Nanobody replacements against an AlpA family phage regulatory protein

A phenylalanine in a loop, a few residues along from a histidine, was the most distinctive feature of this site on an AlpA family phage regulatory protein from Pseudomonadota. The binder was a 122-residue nanobody. All structures and binding outcomes described here were predicted by computer, and none was measured.

Target sequence: MPSAYQSTKDLCERFRCSSRTLFRRMRRADNPFPAPAIAHAGSFNLWDADEVSAWETHERERSRNALTSFPAAASLGGQP

Starting nanobody: QVQLVESGGGVVQAGGSLRLSCAASGSGFIVVAIAWYRQAPGNVRRLVAAINLDDGSTNYEDSVRGRFTISRDNAENTVSLQMNSLKPEDTAIYYCNVIVRLLSTGLHTQSWGQGTQVTVSS

Predicted starting complex, target first:
Amino acid sequence: MPSAYQSTKDLCERFRCSSRTLFRRMRRADNPFPAPAIAHAGSFNLWDADEVSAWETHERERSRNALTSFPAAASLGGQP
Amino acid sequence: QVQLVESGGGVVQAGGSLRLSCAASGSGFIVVAIAWYRQAPGNVRRLVAAINLDDGSTNYEDSVRGRFTISRDNAENTVSLQMNSLKPEDTAIYYCNVIVRLLSTGLHTQSWGQGTQVTVSS
């Protein structure tokens, strides 16, 4: 099955963000933005579109869980 | 659909030269990059040289820098890899990799050639 890819420009347009933001997201410990699947000369990077969509789905879940995981766990000295 | 034509492989003595060619044809896309990768027996496929057709920038693996030259040919969407001062270590199957942007979706996809054997005898 052929993979489809998005460029840095495509992703900046998709997420309404800067390239600096994309690369910062790649360095996060929790749900890092995926690495480019194809990296050629210069700044030509391509990301697998399915990996980006999976990241986005997981990021929405992470944000939802953060809103529902309120501070009781910290006072118990452990995680659920 | 992208159609790829690869040519130029073969057997050559150490110190010799070969020229590989890769041509992409078809409709519904723009070719944005062409590269060669190579795979020696028992090893992973590795980038050898790439050219970005938008700005002309190139990249080379360190071991081939100064000996190999990737360049656009006069023919549309055709790129050549000139391989000079060949060494036995350059023996591998060379694969053309073509990246296109699809006009219908704006997404990129890649196509691989079937591979071309290059054998450098000592």

Residues are numbered sequentially along each chain, not by an antibody scheme. In the starting model, nanobody Val32, Ala33, Tyr37, Ala50 and Asn59 met the target loop carrying His40, Ala41 and Phe44. The third binding loop, CDR3, reached both that region and the target's N-terminal stretch, from Ser3 to Asp10. Each trial altered the best design so far, called the reference, and replacements were carried forward only where stated.

1. L107V, in CDR3, underperformed the reference in silico. Leu107 had rested against target Ala4 and Gln6, whereas the valine variant could not be placed reliably on the target. Valine is shorter and branches next to the backbone, so it may have lacked the reach to cover those residues.

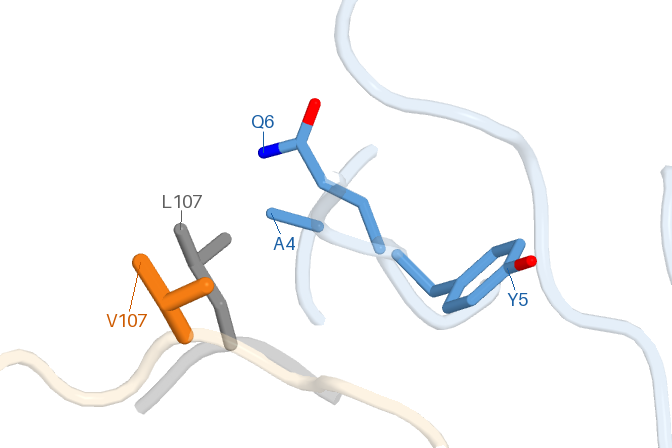
L107V beside target Ala4, Tyr5 and Gln6, with the old side chain gray, the new one orange and target residues blue. The close-ups each come from a single predicted structure, whose polar contacts are dashed; some don't hold up in repeat predictions, and the text doesn't count them.

2. With A50Y, in CDR2, computed performance stayed about level. Ala50 had touched target His40, and the tyrosine reached Phe44 as well. Aromatic neighbors suit a tyrosine ring, and there was apparently room for one, but the added contact brought no clear benefit.

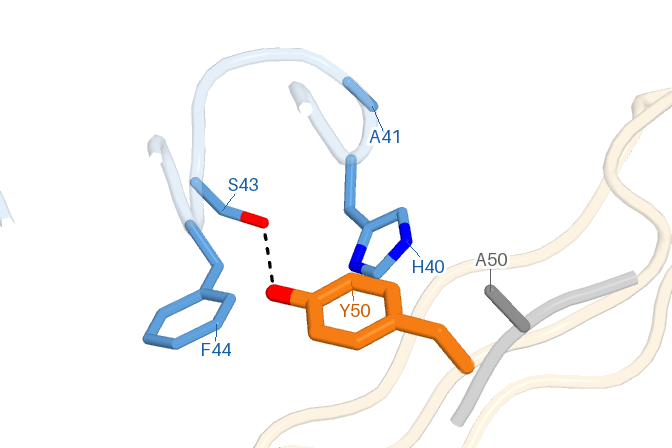
A50Y with target His40, Ala41, Ser43 and Phe44.

3. S57D, also in CDR2, roughly matched the reference in silico. The serine had grazed target Ala41 and the aspartate grazed Ser43, while nanobody Ile99 lost its contact with target Ile38. A position so near the rim could probably leave a charge in water at little cost.

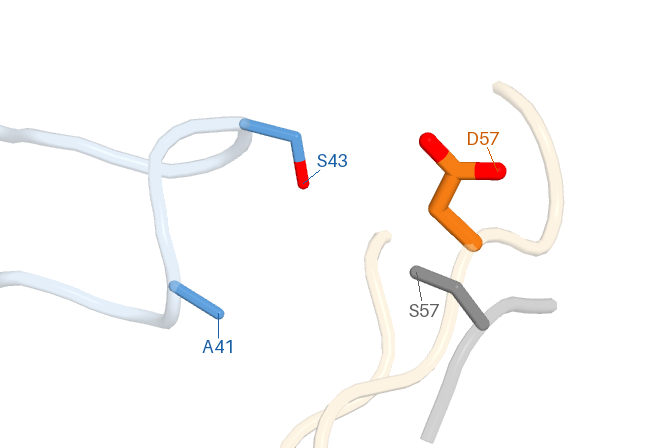
S57D near target Ala41 and Ser43.

4. T58A in CDR2, combined with I99L, R101L and T109P in CDR3, underperformed computationally. Thr58 had made no lasting contact, but Ile99 had nestled against target Ile38, His40, Phe44 and Leu46, Arg101 had formed a salt bridge with Asp10, and Thr109 had hydrogen-bonded to the Ser3 backbone. Leucine cannot pair with a charge, and proline donates no hydrogen bond. No dependable arrangement emerged, and the loss could not be assigned to one replacement.

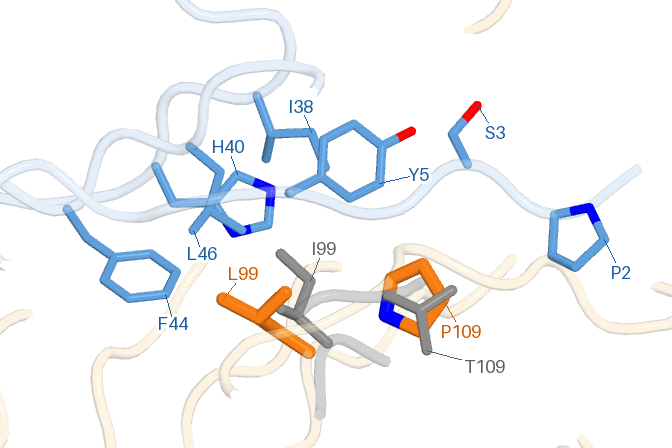
I99L and T109P laid onto the reference pose, near target Ser3, Ile38, His40, Phe44 and Leu46.

5. L107S fell short of the reference in silico. Its position on the target was uncertain, so no new contacts could be read. A small, polar serine offers little of the nonpolar surface that leucine had laid against target Ala4 and Gln6, which, like the valine result, suggested that reach mattered.

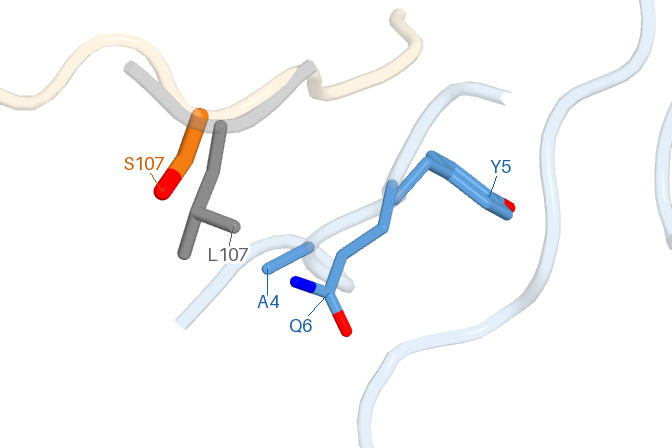
L107S beside target Ala4, Tyr5 and Gln6.

6. N59H, in CDR2, made little computed difference. Asn59 had leaned on target Ala41, and histidine, also polar, might have done likewise. The variant's placement was too doubtful to check this, and the contacts left the result unexplained.

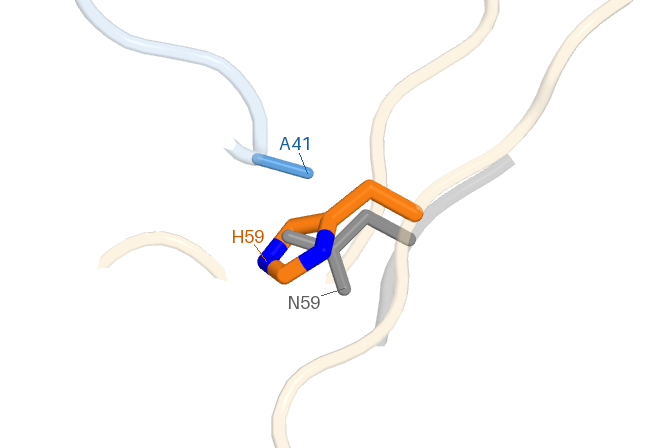
N59H next to target Ala41.

7. Together, V32H in CDR1, N59Q in CDR2, and I99R and G106R in CDR3 underperformed in silico. Val32 had touched target Phe44, Asn59 had touched Ala41, and Gly106 had only brushed Asp10. Putting a charged arginine in Ile99's largely hydrophobic surroundings was a plausible liability, but no trustworthy complex was obtained and any of the replacements could have contributed.

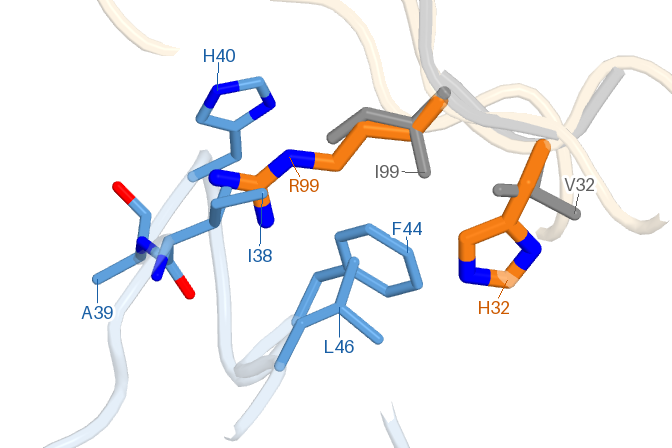
I99R and V32H laid onto the reference pose, near target Ile38, His40, Phe44 and Leu46.

8. T109Y, in CDR3, outperformed the reference in silico. The threonine's hydrogen bond to the target Ser3 backbone gave way to a tyrosine lying across Pro2, Ser3 and Ala4. Elsewhere, nanobody Tyr37 lost its hydrogen bond to target His40, and Ile99 left Ile38. A broad ring covering these small N-terminal residues seemingly outweighed the losses, and this design became the reference.

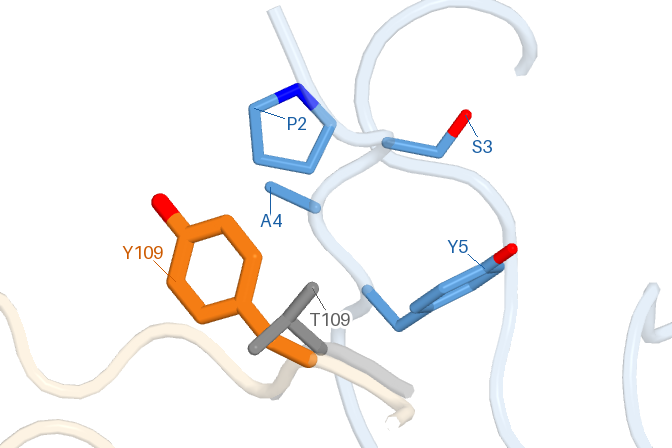
T109Y with target Pro2, Ser3, Ala4 and Tyr5.

9. L107T underperformed the new reference by a wide computed margin. Leucine's contacts with target Ala4 and Gln6 had no identifiable counterpart, because the variant lacked a reliable fit. Threonine is shaped like valine and polar like serine, and all three are shorter than leucine, again pointing to a need for length.

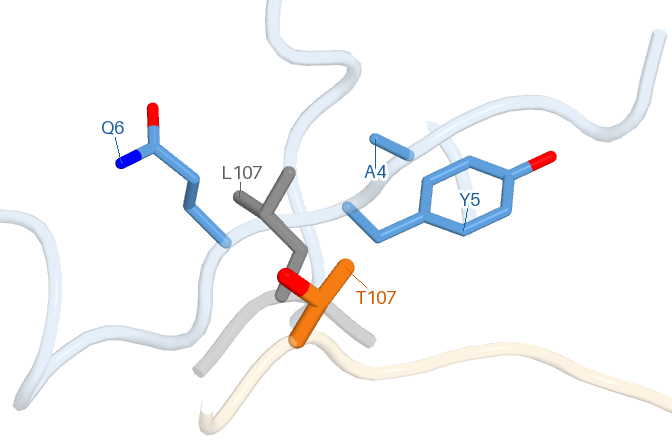
L107T beside target Ala4, Tyr5 and Gln6.

10. S57K in CDR2, with N97R, L107G and Y109R in CDR3, heavily underperformed in silico. Ser57 and Asn97 had merely skimmed target Ser43 and His40, respectively, whereas Leu107 and Tyr109 had covered the N-terminal stretch. The variant had no well-defined placement. Losing the leucine and the ring was a likely cause, though the added positive charges could not be excluded.

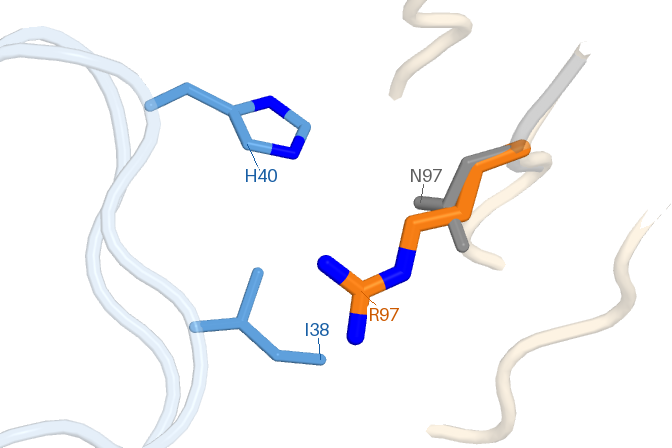
N97R laid onto the reference pose, near target Ile38 and His40.

11. R101L on its own left the design far behind the reference in silico. Arg101 in CDR3 had paired with target Asp10, which sits in a helix, and without the arginine no convincing complex was modelled. Leucine offers that carboxylate neither a charge nor a hydrogen bond, so the salt bridge was probably an important anchor.

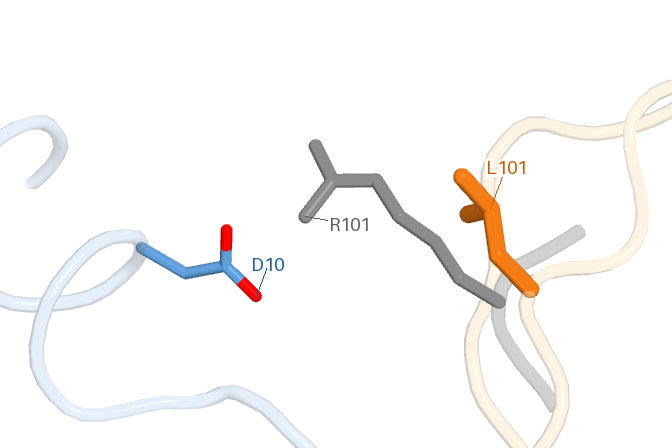
R101L laid onto the reference pose, opposite target Asp10.

12. H108L, in CDR3, greatly outperformed the reference in silico. His108 had touched target Tyr5 and Leu46, hydrogen-bonding to the Tyr5 backbone through both its main chain and its side chain. Leucine kept the main-chain bond, gave up the side-chain bond and Leu46, and settled along Tyr5, Gln6 and Ser7. A flexible nonpolar group may have fitted this stretch more snugly, without the cost of stripping water from a polar ring. The variant became the reference.

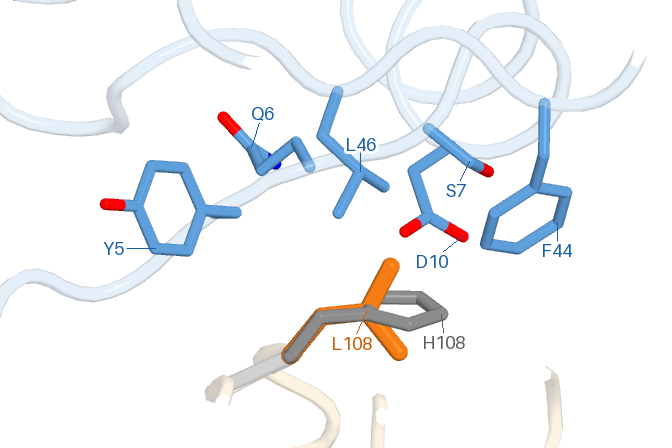
H108L among target Tyr5, Gln6, Ser7, Asp10, Phe44 and Leu46.

13. Combining D54S in CDR2 with I99V, L108H and Y109T in CDR3 gave a design that underperformed sharply in silico. Asp54 had no persistent target partner, while Ile99 had met Phe44 and Leu46. The other two replacements undid the earlier gains along target Pro2 to Ser7, which probably explained much of the drop. With the complex poorly defined, the effect of shortening Ile99 remained unknown.

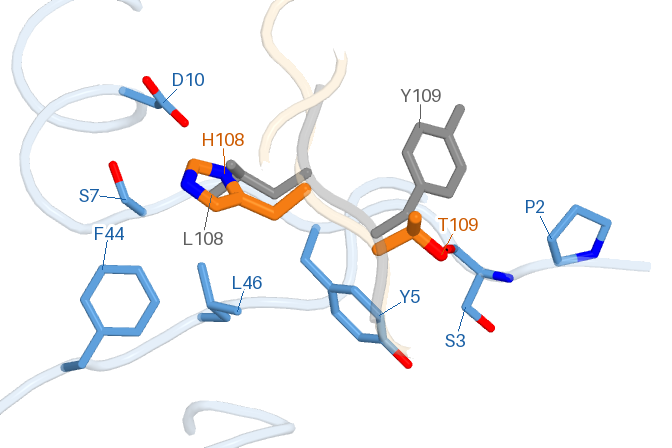
L108H and Y109T near target Pro2, Ser3, Tyr5, Ser7 and Leu46.

14. Y109V underperformed in the calculations. Where tyrosine had spanned target Pro2, Ser3 and Ala4, valine reached only Ala4. Since threonine had also trailed tyrosine, the position appeared to reward a broad side chain, and hydrophobicity alone was not enough.

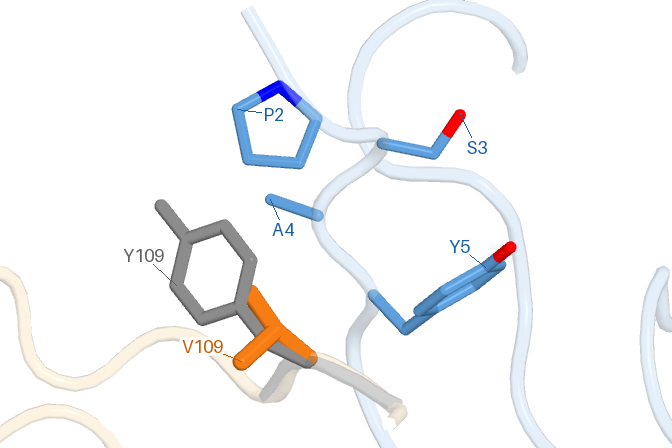
Y109V with target Pro2, Ser3, Ala4 and Tyr5.

15. G106R, in CDR3, performed on a par with the reference in silico. The glycine had lain just within reach of target Asp10, but the arginine found no stable partner. A positive charge near an acidic residue did not guarantee a salt bridge.

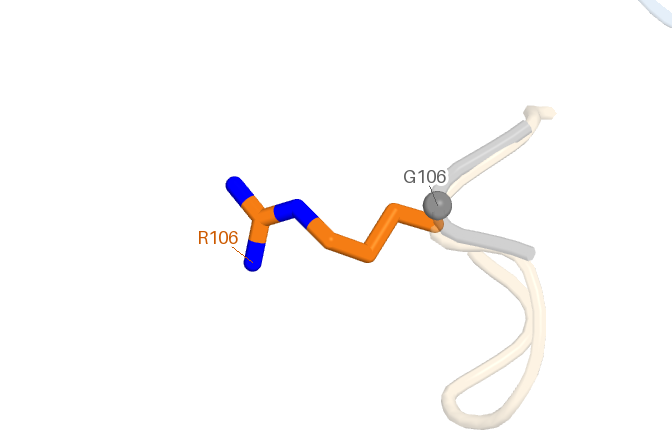
G106R, with no target residue close enough to draw.

16. Computed performance hardly moved with S57T. Neither serine nor threonine held a contact with the target in this background. As with the earlier aspartate, this CDR2 position seemed tolerant because it lay at the margin of the interface.

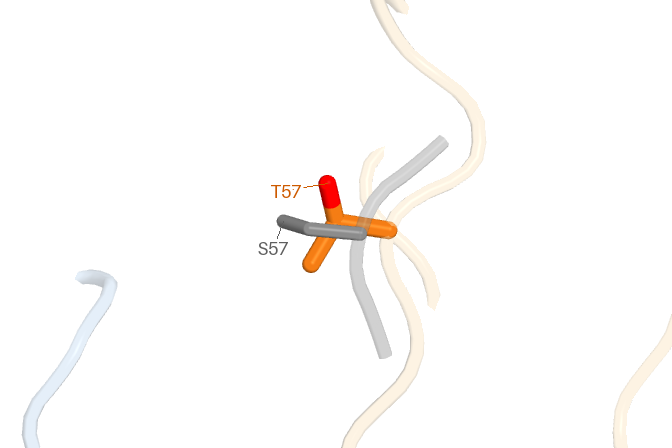
S57T, with no target residue near enough to show.

17. I51L, in CDR2, neither outperformed nor underperformed appreciably in silico. Neither side chain engaged the target, although neighboring Ala50 lost touch with target His40. The exchange preserved size and hydrophobicity, which may be why it mattered so little.

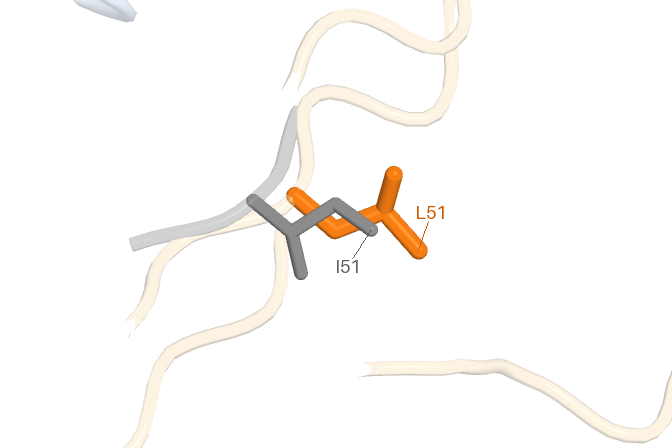
I51L, with no target residue in drawing range.

18. I30T, in CDR1, came out about even with the reference computationally. Position 30 made no consistent contact before or after. Nanobody Asn59 gained a hydrogen bond to the backbone of target Ala41, but this indirect change brought no clear advantage.

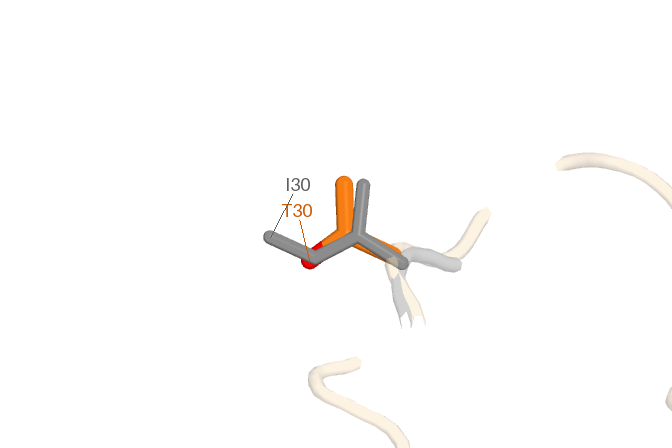
I30T, with no nearby target residue to show.

19. A33I in CDR1, N52L and D54R in CDR2, and L103Y in CDR3 jointly outperformed the reference in silico. Ala33 had touched target Phe44, and isoleucine added His40. Leu52 lay against Phe44 as the asparagine had, and Ala50 now reached that ring too. Positions 54 and 103 remained without steady contacts. A more hydrophobic enclosure around Phe44 was a reasonable explanation, although no replacement was tested alone. All four were carried forward.

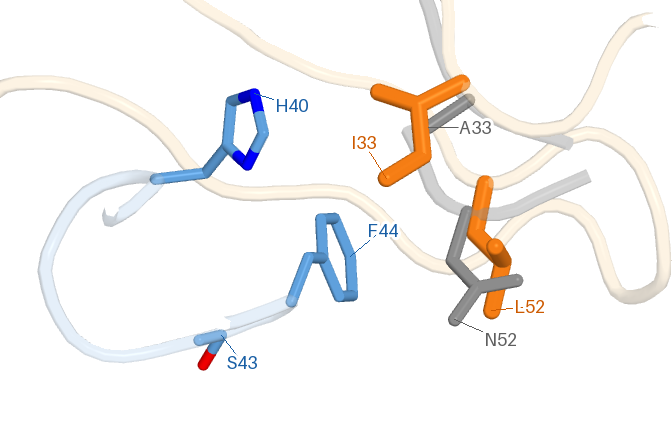
A33I and N52L around target His40, Ser43 and Phe44.

That design was the overall best, carrying A33I, N52L, D54R, L103Y, H108L and T109Y. It far outperformed the starting nanobody in silico, and its interface was predicted with confidence.

Final nanobody: QVQLVESGGGVVQAGGSLRLSCAASGSGFIVVIIAWYRQAPGNVRRLVAAILLRDGSTNYEDSVRGRFTISRDNAENTVSLQMNSLKPEDTAIYYCNVIVRLYSTGLLYQSWGQGTQVTVSS

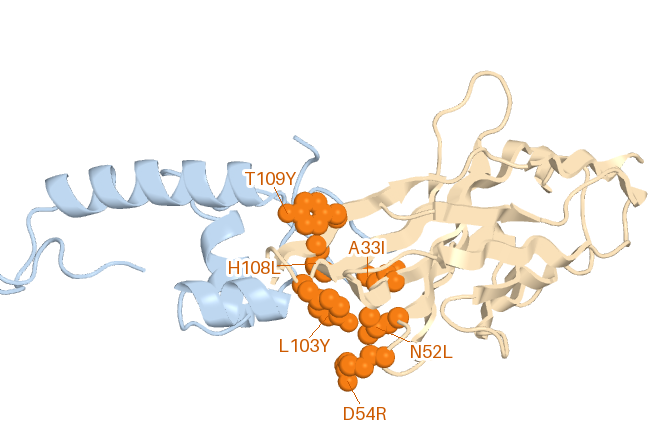
The final complex, with the target pale blue, the nanobody pale orange and side chains that differ from the start as orange spheres.

For this target, the predictions favored a CDR3 laid along the N-terminal stretch: leucine at 107 against Ala4 and Gln6, leucine at 108 along Tyr5 to Ser7 with a main-chain hydrogen bond to Tyr5, and a broad tyrosine ring at 109 over Ser3 and Ala4. They also favored keeping the positive charge of Arg101 opposite target Asp10.

At the other end of the site, the favored model surrounded target His40 and Phe44 with nonpolar side chains from nanobody Leu47, Ile33, Ala50 and Leu52, while Ile99 met target Leu46. Polar Asn59 hydrogen-bonded to target Ser43 and the backbones of His40 and Ala41. Support for these individual choices was weaker, since it came mainly from modelled contacts and combined replacements.

The predictions argued against short side chains at 107 and 109, histidine at 108, and trading Arg101 for leucine. Single replacements at the peripheral positions 30, 51, 57 and 106 offered no clear computed gain.